# Fitting a nanobody to an OB domain

How does a binder grip a surface where acids, bases and exposed hydrophobic side chains lie side by side? This site on an OB domain-containing protein spreads all three across strands and loops, and covering its polar groups means replacing their hydrogen bonds to water.

Target sequence: MTDSKNSMKRLPAVEKQISTIDSKSDVRVRILGTVIGNDNNSIMIDDGSGKAEVLFESPIEYIKEGQFIRIITRILPTISGFRCQGECIQVLEDFDIKLYKDSRNIISR

Starting nanobody: QVQLVQSGGGLVQAGGSLRLSCAASVRIGDLNYMGWYRQAPGKQRELVADIFWSGFTIYADSGKGRFTISRDNAKNTVYLQMNRLKPEDTAVYYCHASESGNRDDLAWGQGTQVTVSS

Predicted structure:
């Protein structure tokens, strides 16, 4: 069942691997992965299926390379792919990482 | 659909420099990222450097401080400047590009041999 919410609430983020993001249909996604770069307003994330650059409104200095994070991002289509406009970012604790890896069978890198 | 044509490479003495080029068939500013992998005989293909759409760059430890990735959007070309080359840098270097960020759907160049003699 498709659950469409009206203008008073934003639609929930759909959990996706980077490789499965469809820029034509995905509006807001949740990506889990390892930080591979943090520069100014950009966080680079690698979830094993791909790499993405996520741009935030302001620098997020407490995020460091190697941390496992969850990002909620809006997907903005481009001619050749998409851009990610980050909305939220959260560092995940060890328990959350283990549960995620067990459910996805993804090798952390 | 993205086609990548590489140039540069060759034989160079240890301590020398080379610049690799990779021209894309699409506007590189529209790609998610471009970069370089390399593969030495008997080894797996490994990342060398990536440049993302905003211009942010990432380097593998093996070339950090010696290699510089850059781009010229007007020429649709990405460059890898390799300085202070070592024999262990000997490999075939492959340009890659991603439209979607999907690792399994990368476009690849034809490969360029770099041989560093001691």
């Amino acid at each position: 069942m498709t659950d469409s919410k009206n203008s008073m609430k934003r639609l929930p983020a759909v959990e996706k691997q980077i490789s499965t993001i469809d820029s034509k249909s995905d509006v807001r996604v949740r990506i889990l992965g390892t930080v591979i770069g943090n520069d100014n307003n950009s966080i680079m994330i690698d979830d094993g299926s791909g790499k993405a650059e996520v741009l935030f409104e302001s620098p997020i200095e407490y995020i460091k390379e190697g941390q496992f994070i969850r990002i909620i991002t809006r997907i903005l289509p481009t001619i050749s792919g998409f851009r990610c406009q980050g909305e939220c970012i959260q560092v995940l604790e060890d328990f959350d990482i283990k549960l995620y890896k067990d459910s996805r069978n993804i090798i952390s890198r | 659909q993205v086609q990548l044509v590489q140039s540069g490479g060759g034989l160079v003495q240890a301590g020398g420099s080379l610049r690799l080029s990779c021209a894309a068939s699409v506007r590189i500013g529209d790609l998610n990222y471009m970069g370089w992998y390399r593969q030495a005989p008997g080894k797996q293909r490994e990342l060398v450097a990536d440049i993302f759409w905003s211009g942010f760059t990432i380097y593998a430890d093996s070339g950090k401080g010696r290699f510089t990735i850059s781009r010229d959007n007007a020429k649709n070309t990405v460059y890898l400047q390799m300085n202070r080359l070592k024999p262990e840098d000997t490999a075939v270097y492959y340009c890659h590009a991603s439209e979607s960020g999907n690792r399994d759907d990368l476009a690849w160049g034809q490969g360029t041999q770099v041989t560093v003699s001691s």

All structures and binding changes here are computed predictions, not experimental observations. Numbering is sequential along each chain rather than by an antibody scheme, and residues belong to the nanobody unless marked as the target's. Each trial is compared with the parent sequence, the best design so far, which changes only where stated.

## 1. S54D + F56W

What do an acid and a larger ring do in CDR2?

Result: Predicted affinity falls sharply. In the parent sequence, S54 hydrogen-bonds to target E53, and F56 rests against target G37, D39 and M44. The variant cannot be placed reliably. Charge repulsion or crowding could be responsible.

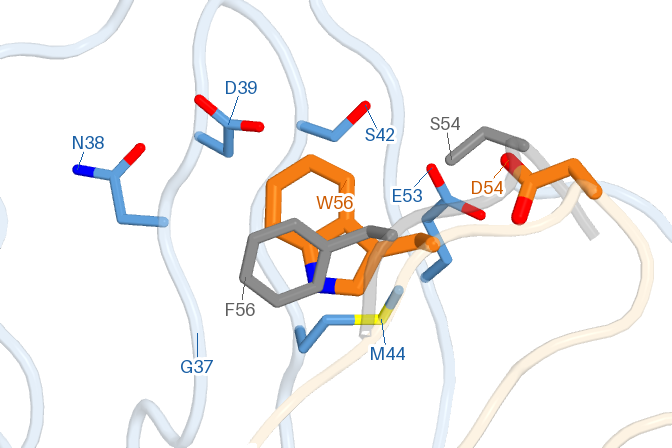
S54D + F56W near target D39, M44 and E53, with old side chains gray, new ones orange and target residues blue. These views use one predicted model apiece and draw its polar contacts as dashes; some don't hold up in repeat predictions, and the text doesn't count them.

## 2. N32Q

Does lengthening a CDR1 amide by one carbon matter?

Result: Predicted affinity rises, and N32Q joins the parent sequence. N32 only grazes target K51 and F82, whereas Q32 lies against target A52 and hydrogen-bonds to the backbone of target E53 and F82. The extra reach apparently brings the amide to its partners.

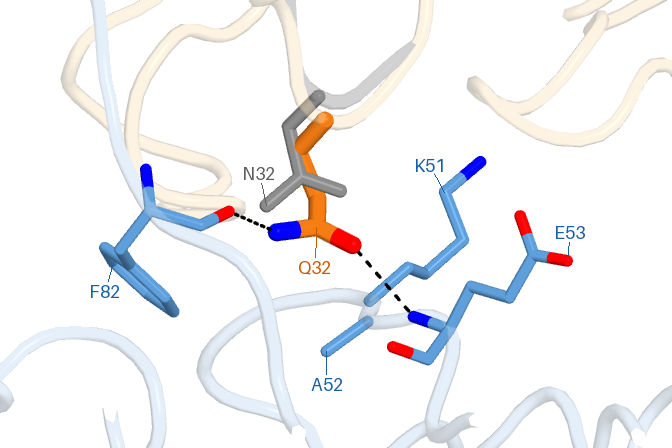
N32Q beside target K51, A52, E53 and F82.

## 3. Q32F

How does an aromatic ring fare at the same position?

Result: There is a steep fall in predicted affinity. F32 contacts target A52 and F82 but cannot make glutamine's hydrogen bonds, suggesting that packing is a poor substitute for pairing with this backbone.

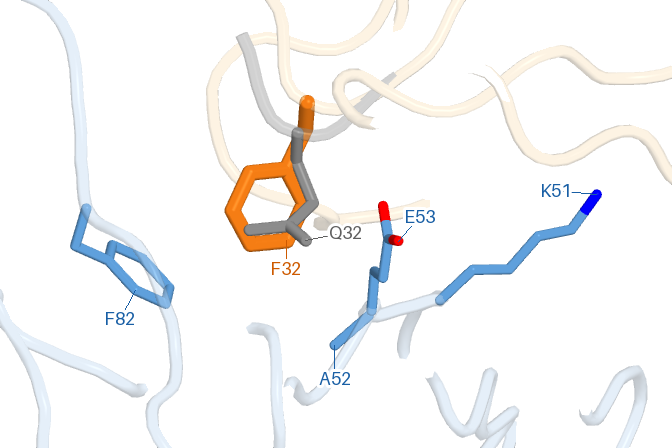
Q32F beside target A52, E53 and F82.

## 4. E99L

What if a CDR3 acid becomes hydrophobic?

Result: Predicted affinity holds steady. Leucine keeps the contact with target S80 and adds target G81, so the charge seems dispensable. Elsewhere, D30 gains a hydrogen bond to target S80, while Q32 loses its contacts with target A52 and E53.

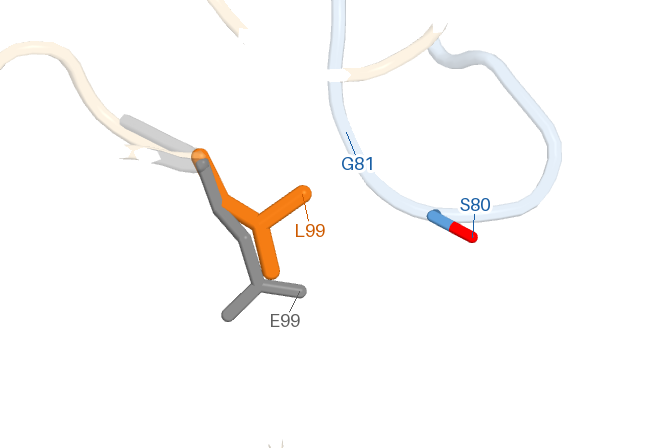
E99L next to target S80 and G81.

## 5. F52Y + G101M

What follows from adding a hydroxyl in CDR2 and a long side chain in CDR3?

Result: Predicted affinity falls a long way. Originally, F52 covers target M44, K51, A52 and E53, and G101 pairs backbone to backbone with target K51. No dependable binding geometry emerges for the variant. Methionine may obstruct that close approach, but this trial cannot separate the substitutions.

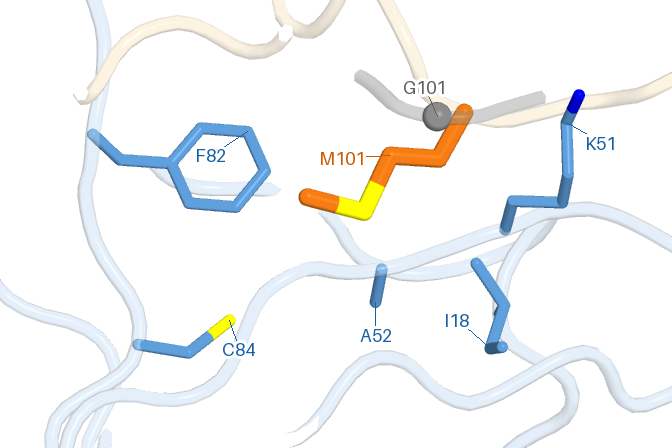
G101M among target I18, K51, A52, F82 and C84.

## 6. F52G + I58M

Suppose CDR2 gives up a ring and gains a flexible methionine?

Result: The fall in predicted affinity is large. G52 abandons the ring's broad contact and merely brushes target E53. M58 keeps target I36 and adds target M44, but Q32 loses contacts. The missing ring is a plausible cause, though it is not isolated.

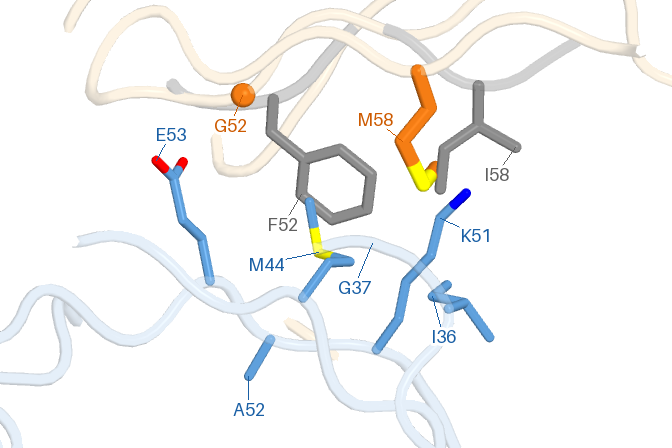
F52G + I58M near target I36, M44, K51 and E53.

## 7. G29Y + W53G

What happens when CDR1 gains an aromatic residue and CDR2 loses one?

Result: Predicted affinity barely moves. W53's packing against target E53, L55 and R83 disappears, while Y29 adds packing against target R83. Both positions keep their backbone hydrogen bonds. Either tryptophan contributes little or tyrosine compensates.

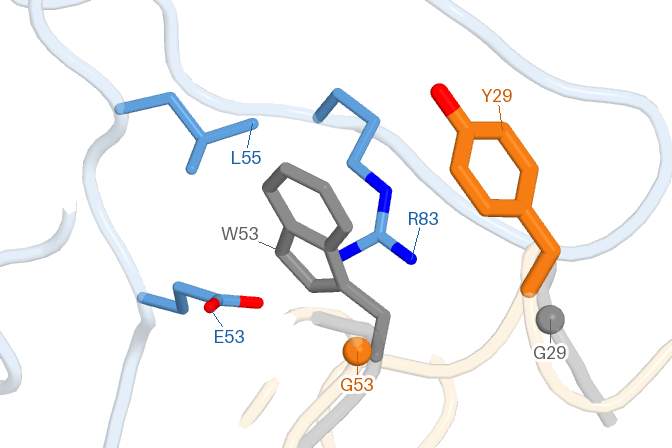
G29Y + W53G around target E53, L55 and R83.

## 8. Y33I + F52W

How do a smaller CDR1 residue and a larger CDR2 ring combine?

Result: Predicted affinity falls heavily. I33 still touches target K51, and W52 adds target I36 to phenylalanine's contacts. However, Q32 and R103 lose hydrogen bonds to the backbone of target E53 and G48, respectively. The pair may disturb the surrounding fit.

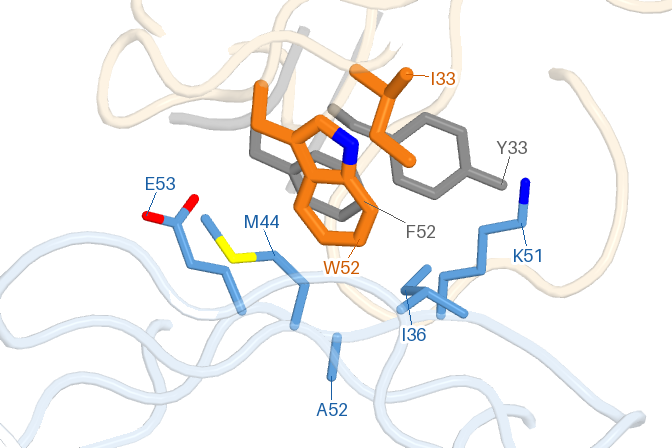
Y33I + F52W against target I36, M44 and K51.

## 9. D30G + S100T

What comes of removing a CDR1 acid while adding a methyl group in CDR3?

Result: Little changes in predicted affinity. G30 loses aspartate's packing against target T78 and S80, along with a backbone hydrogen bond to the former. T100 settles against target F82, which serine only skims. Loss and gain may cancel.

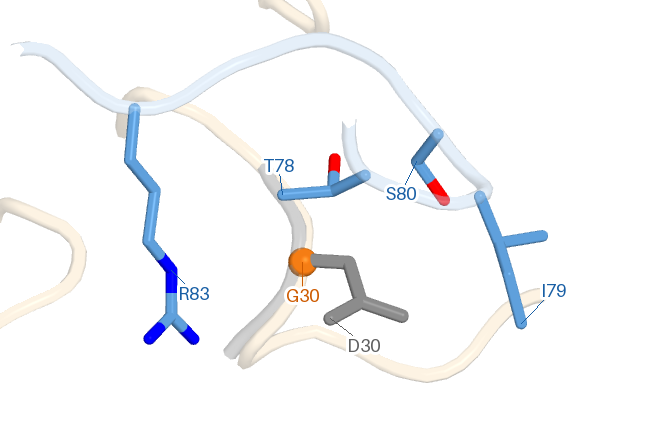
D30G beside target T78, I79, S80 and R83.

## 10. S54D + I58T

How does CDR2 respond to aspartate paired with a small polar residue?

Result: Predicted affinity falls far below that of the parent sequence, where S54 bonds to target E53 and I58 touches target I36. The variant has no trustworthy pose. Both trials containing S54D end this way, which suggests repulsion from target E53, although S54D is never tested alone.

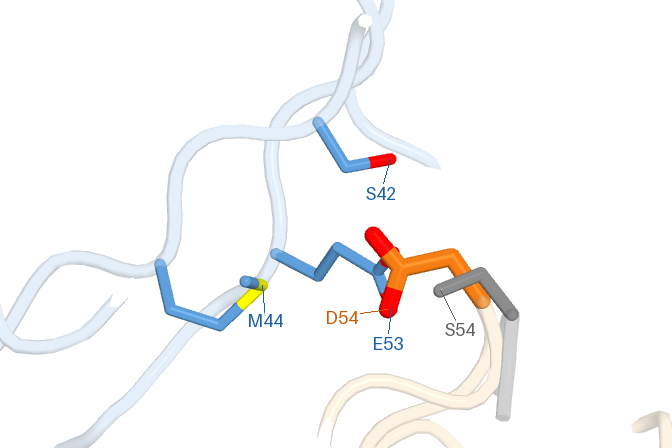
S54D laid onto the earlier design's pose, near target S42, M44 and E53.

## 11. S100N + R103Y

What if CDR3 takes an amide and trades a positive charge for a phenol ring?

Result: Predicted affinity rises, and both substitutions carry forward. Y103 replaces arginine's salt bridge to target D46 with a hydrogen bond, keeps the backbone pairing with target S49, and spreads across target D46 and G48 through K51. N100 meets target F82 more fully than serine does. A flat ring plausibly suits this glycine-rich turn, but either substitution could supply the gain.

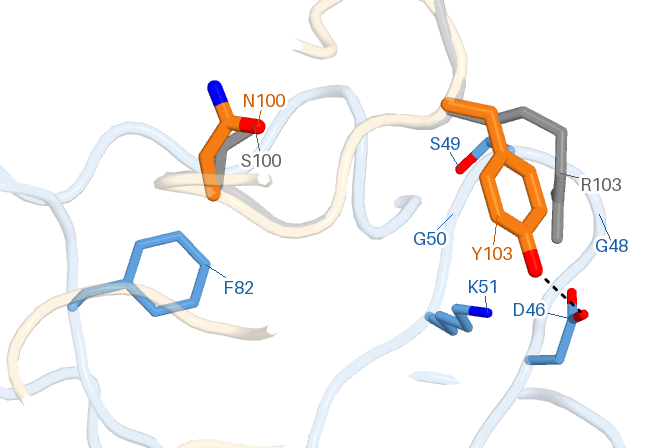
S100N + R103Y with target D46, G48 through K51, and F82.

## 12. Q32E + I58V

What is the effect of turning the CDR1 amide into an acid and shortening a CDR2 side chain?

Result: Predicted affinity falls. E32 keeps the bond to the backbone of target E53 but loses that to target F82, perhaps because a carboxylate cannot donate a hydrogen bond. V58 scarcely reaches target I36, so lost packing may also contribute.

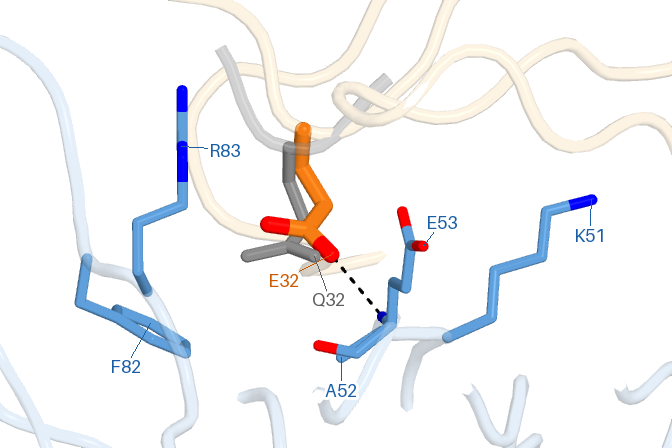
Q32E beside target A52, E53 and F82.

## 13. L31F

Does a ring in place of CDR1's leucine make a difference?

Result: Predicted affinity stays level. F31 rests on target S80, which leucine hardly reaches, and D30 gains a salt bridge to target R83. Backbone hydrogen bonds from G29 and D30 are lost, possibly offsetting those gains.

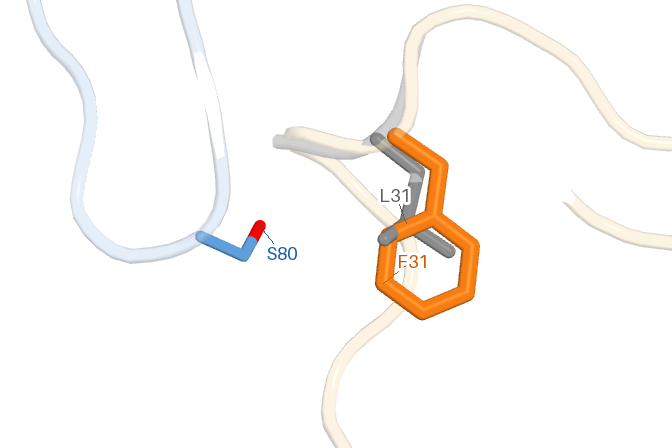
L31F next to target S80.

## 14. L31F + F56N

What if that same substitution accompanies a ring-to-amide swap in CDR2?

Result: Predicted affinity rises, so both enter the parent sequence. F31 again meets target S80. N56 retains packing against target D39 and M44 while adding hydrogen bonds to target N40, S42, E53 and the D39 backbone. Since L31F alone is neutral, F56N probably drives the gain by satisfying polar groups that phenylalanine cannot.

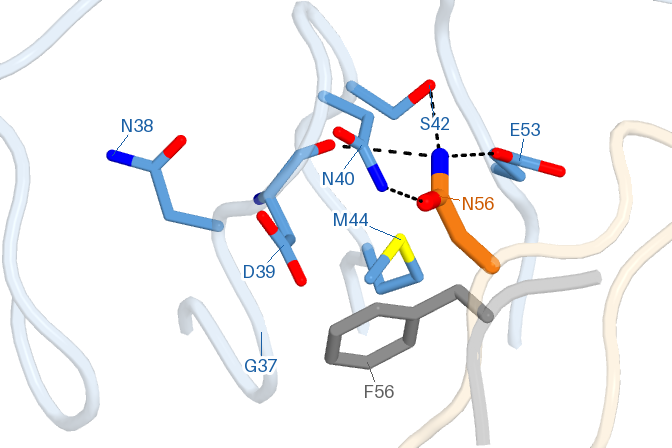
F56N among target D39, N40, S42, M44 and E53.

## 15. F52Y

What does this CDR2 hydroxyl do by itself?

Result: Predicted affinity is essentially unchanged. Y52 keeps target M44, A52 and E53 but loses target K51. This tolerance points toward G101M as the problem in trial 5, though the parent sequence has changed since then.

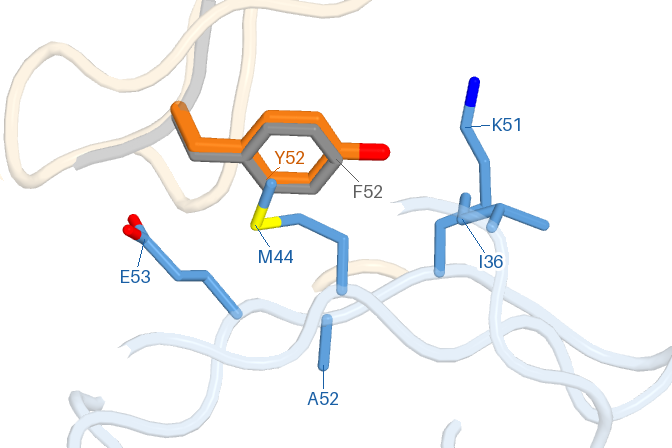
F52Y near target M44, K51, A52 and E53.

## 16. D50G + G101L

What happens when CDR2 sheds an acid and CDR3's glycine becomes leucine?

Result: Predicted affinity falls steeply. Target K51 loses both its salt bridge with D50 and its backbone pairing with G101, and the nanobody shifts position. Either loss could matter, but bulk at position 101 again accompanies a large fall.

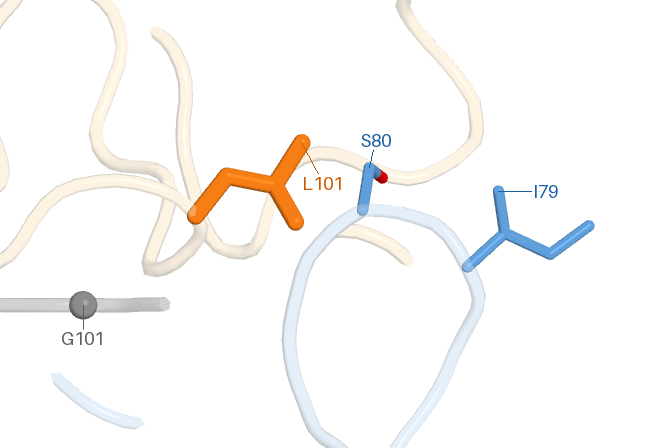
G101L near target I79 and S80, with the old binder laid onto the new pose.

## 17. N56S + I58L

How do a shorter polar side chain and different branching affect CDR2?

Result: Predicted affinity remains about the same. L58 still contacts target I36. S56 keeps the packing and the bond to target E53 but loses asparagine's other hydrogen bonds. The contacts do not explain why this costs so little, though the full network appears unnecessary.

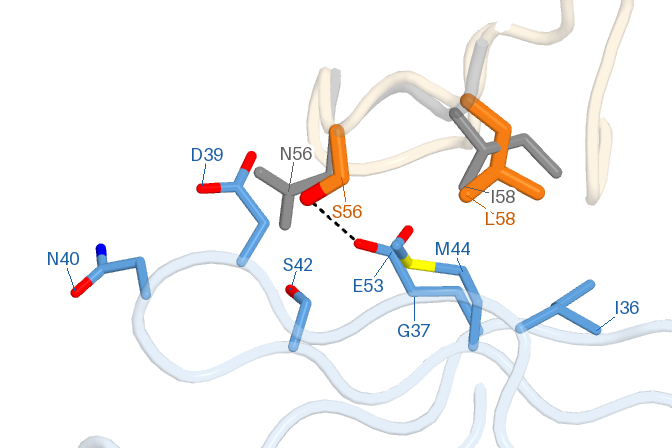
N56S + I58L near target I36, D39, N40, S42 and E53.

## What this target wants

The best design carries L31F + N32Q + F56N + S100N + R103Y. Its predicted affinity is far above the starting nanobody's, and its interface is modelled with confidence.

Final sequence: QVQLVQSGGGLVQAGGSLRLSCAASVRIGDFQYMGWYRQAPGKQRELVADIFWSGNTIYADSGKGRFTISRDNAKNTVYLQMNRLKPEDTAVYYCHASENGNYDDLAWGQGTQVTVSS

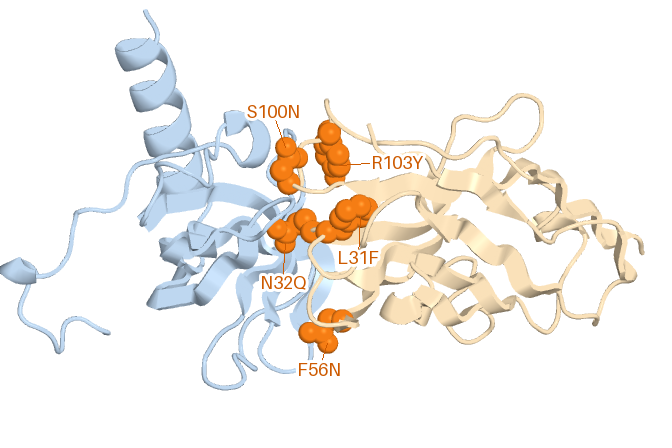
The final complex, with the target pale blue, the nanobody pale orange and substituted side chains as orange spheres.

The predictions favor glutamine at 32 to reach the target backbone, phenylalanine or tyrosine at 52 over target M44, and a small polar residue at 56. They also favor Y103 along the target's glycine-rich turn, together with N100. Isoleucine or leucine at 58 maintains contact with target I36, while positions 31 and 99 tolerate the alternatives tried.

On the less direct evidence of paired substitutions, the predictions favor keeping D50 and G101 at target K51, and S54 at target E53. They argue against a ring at 32 and, more tentatively, against acids at 32 or 54, glycine or tryptophan at 52, and bulk at 101.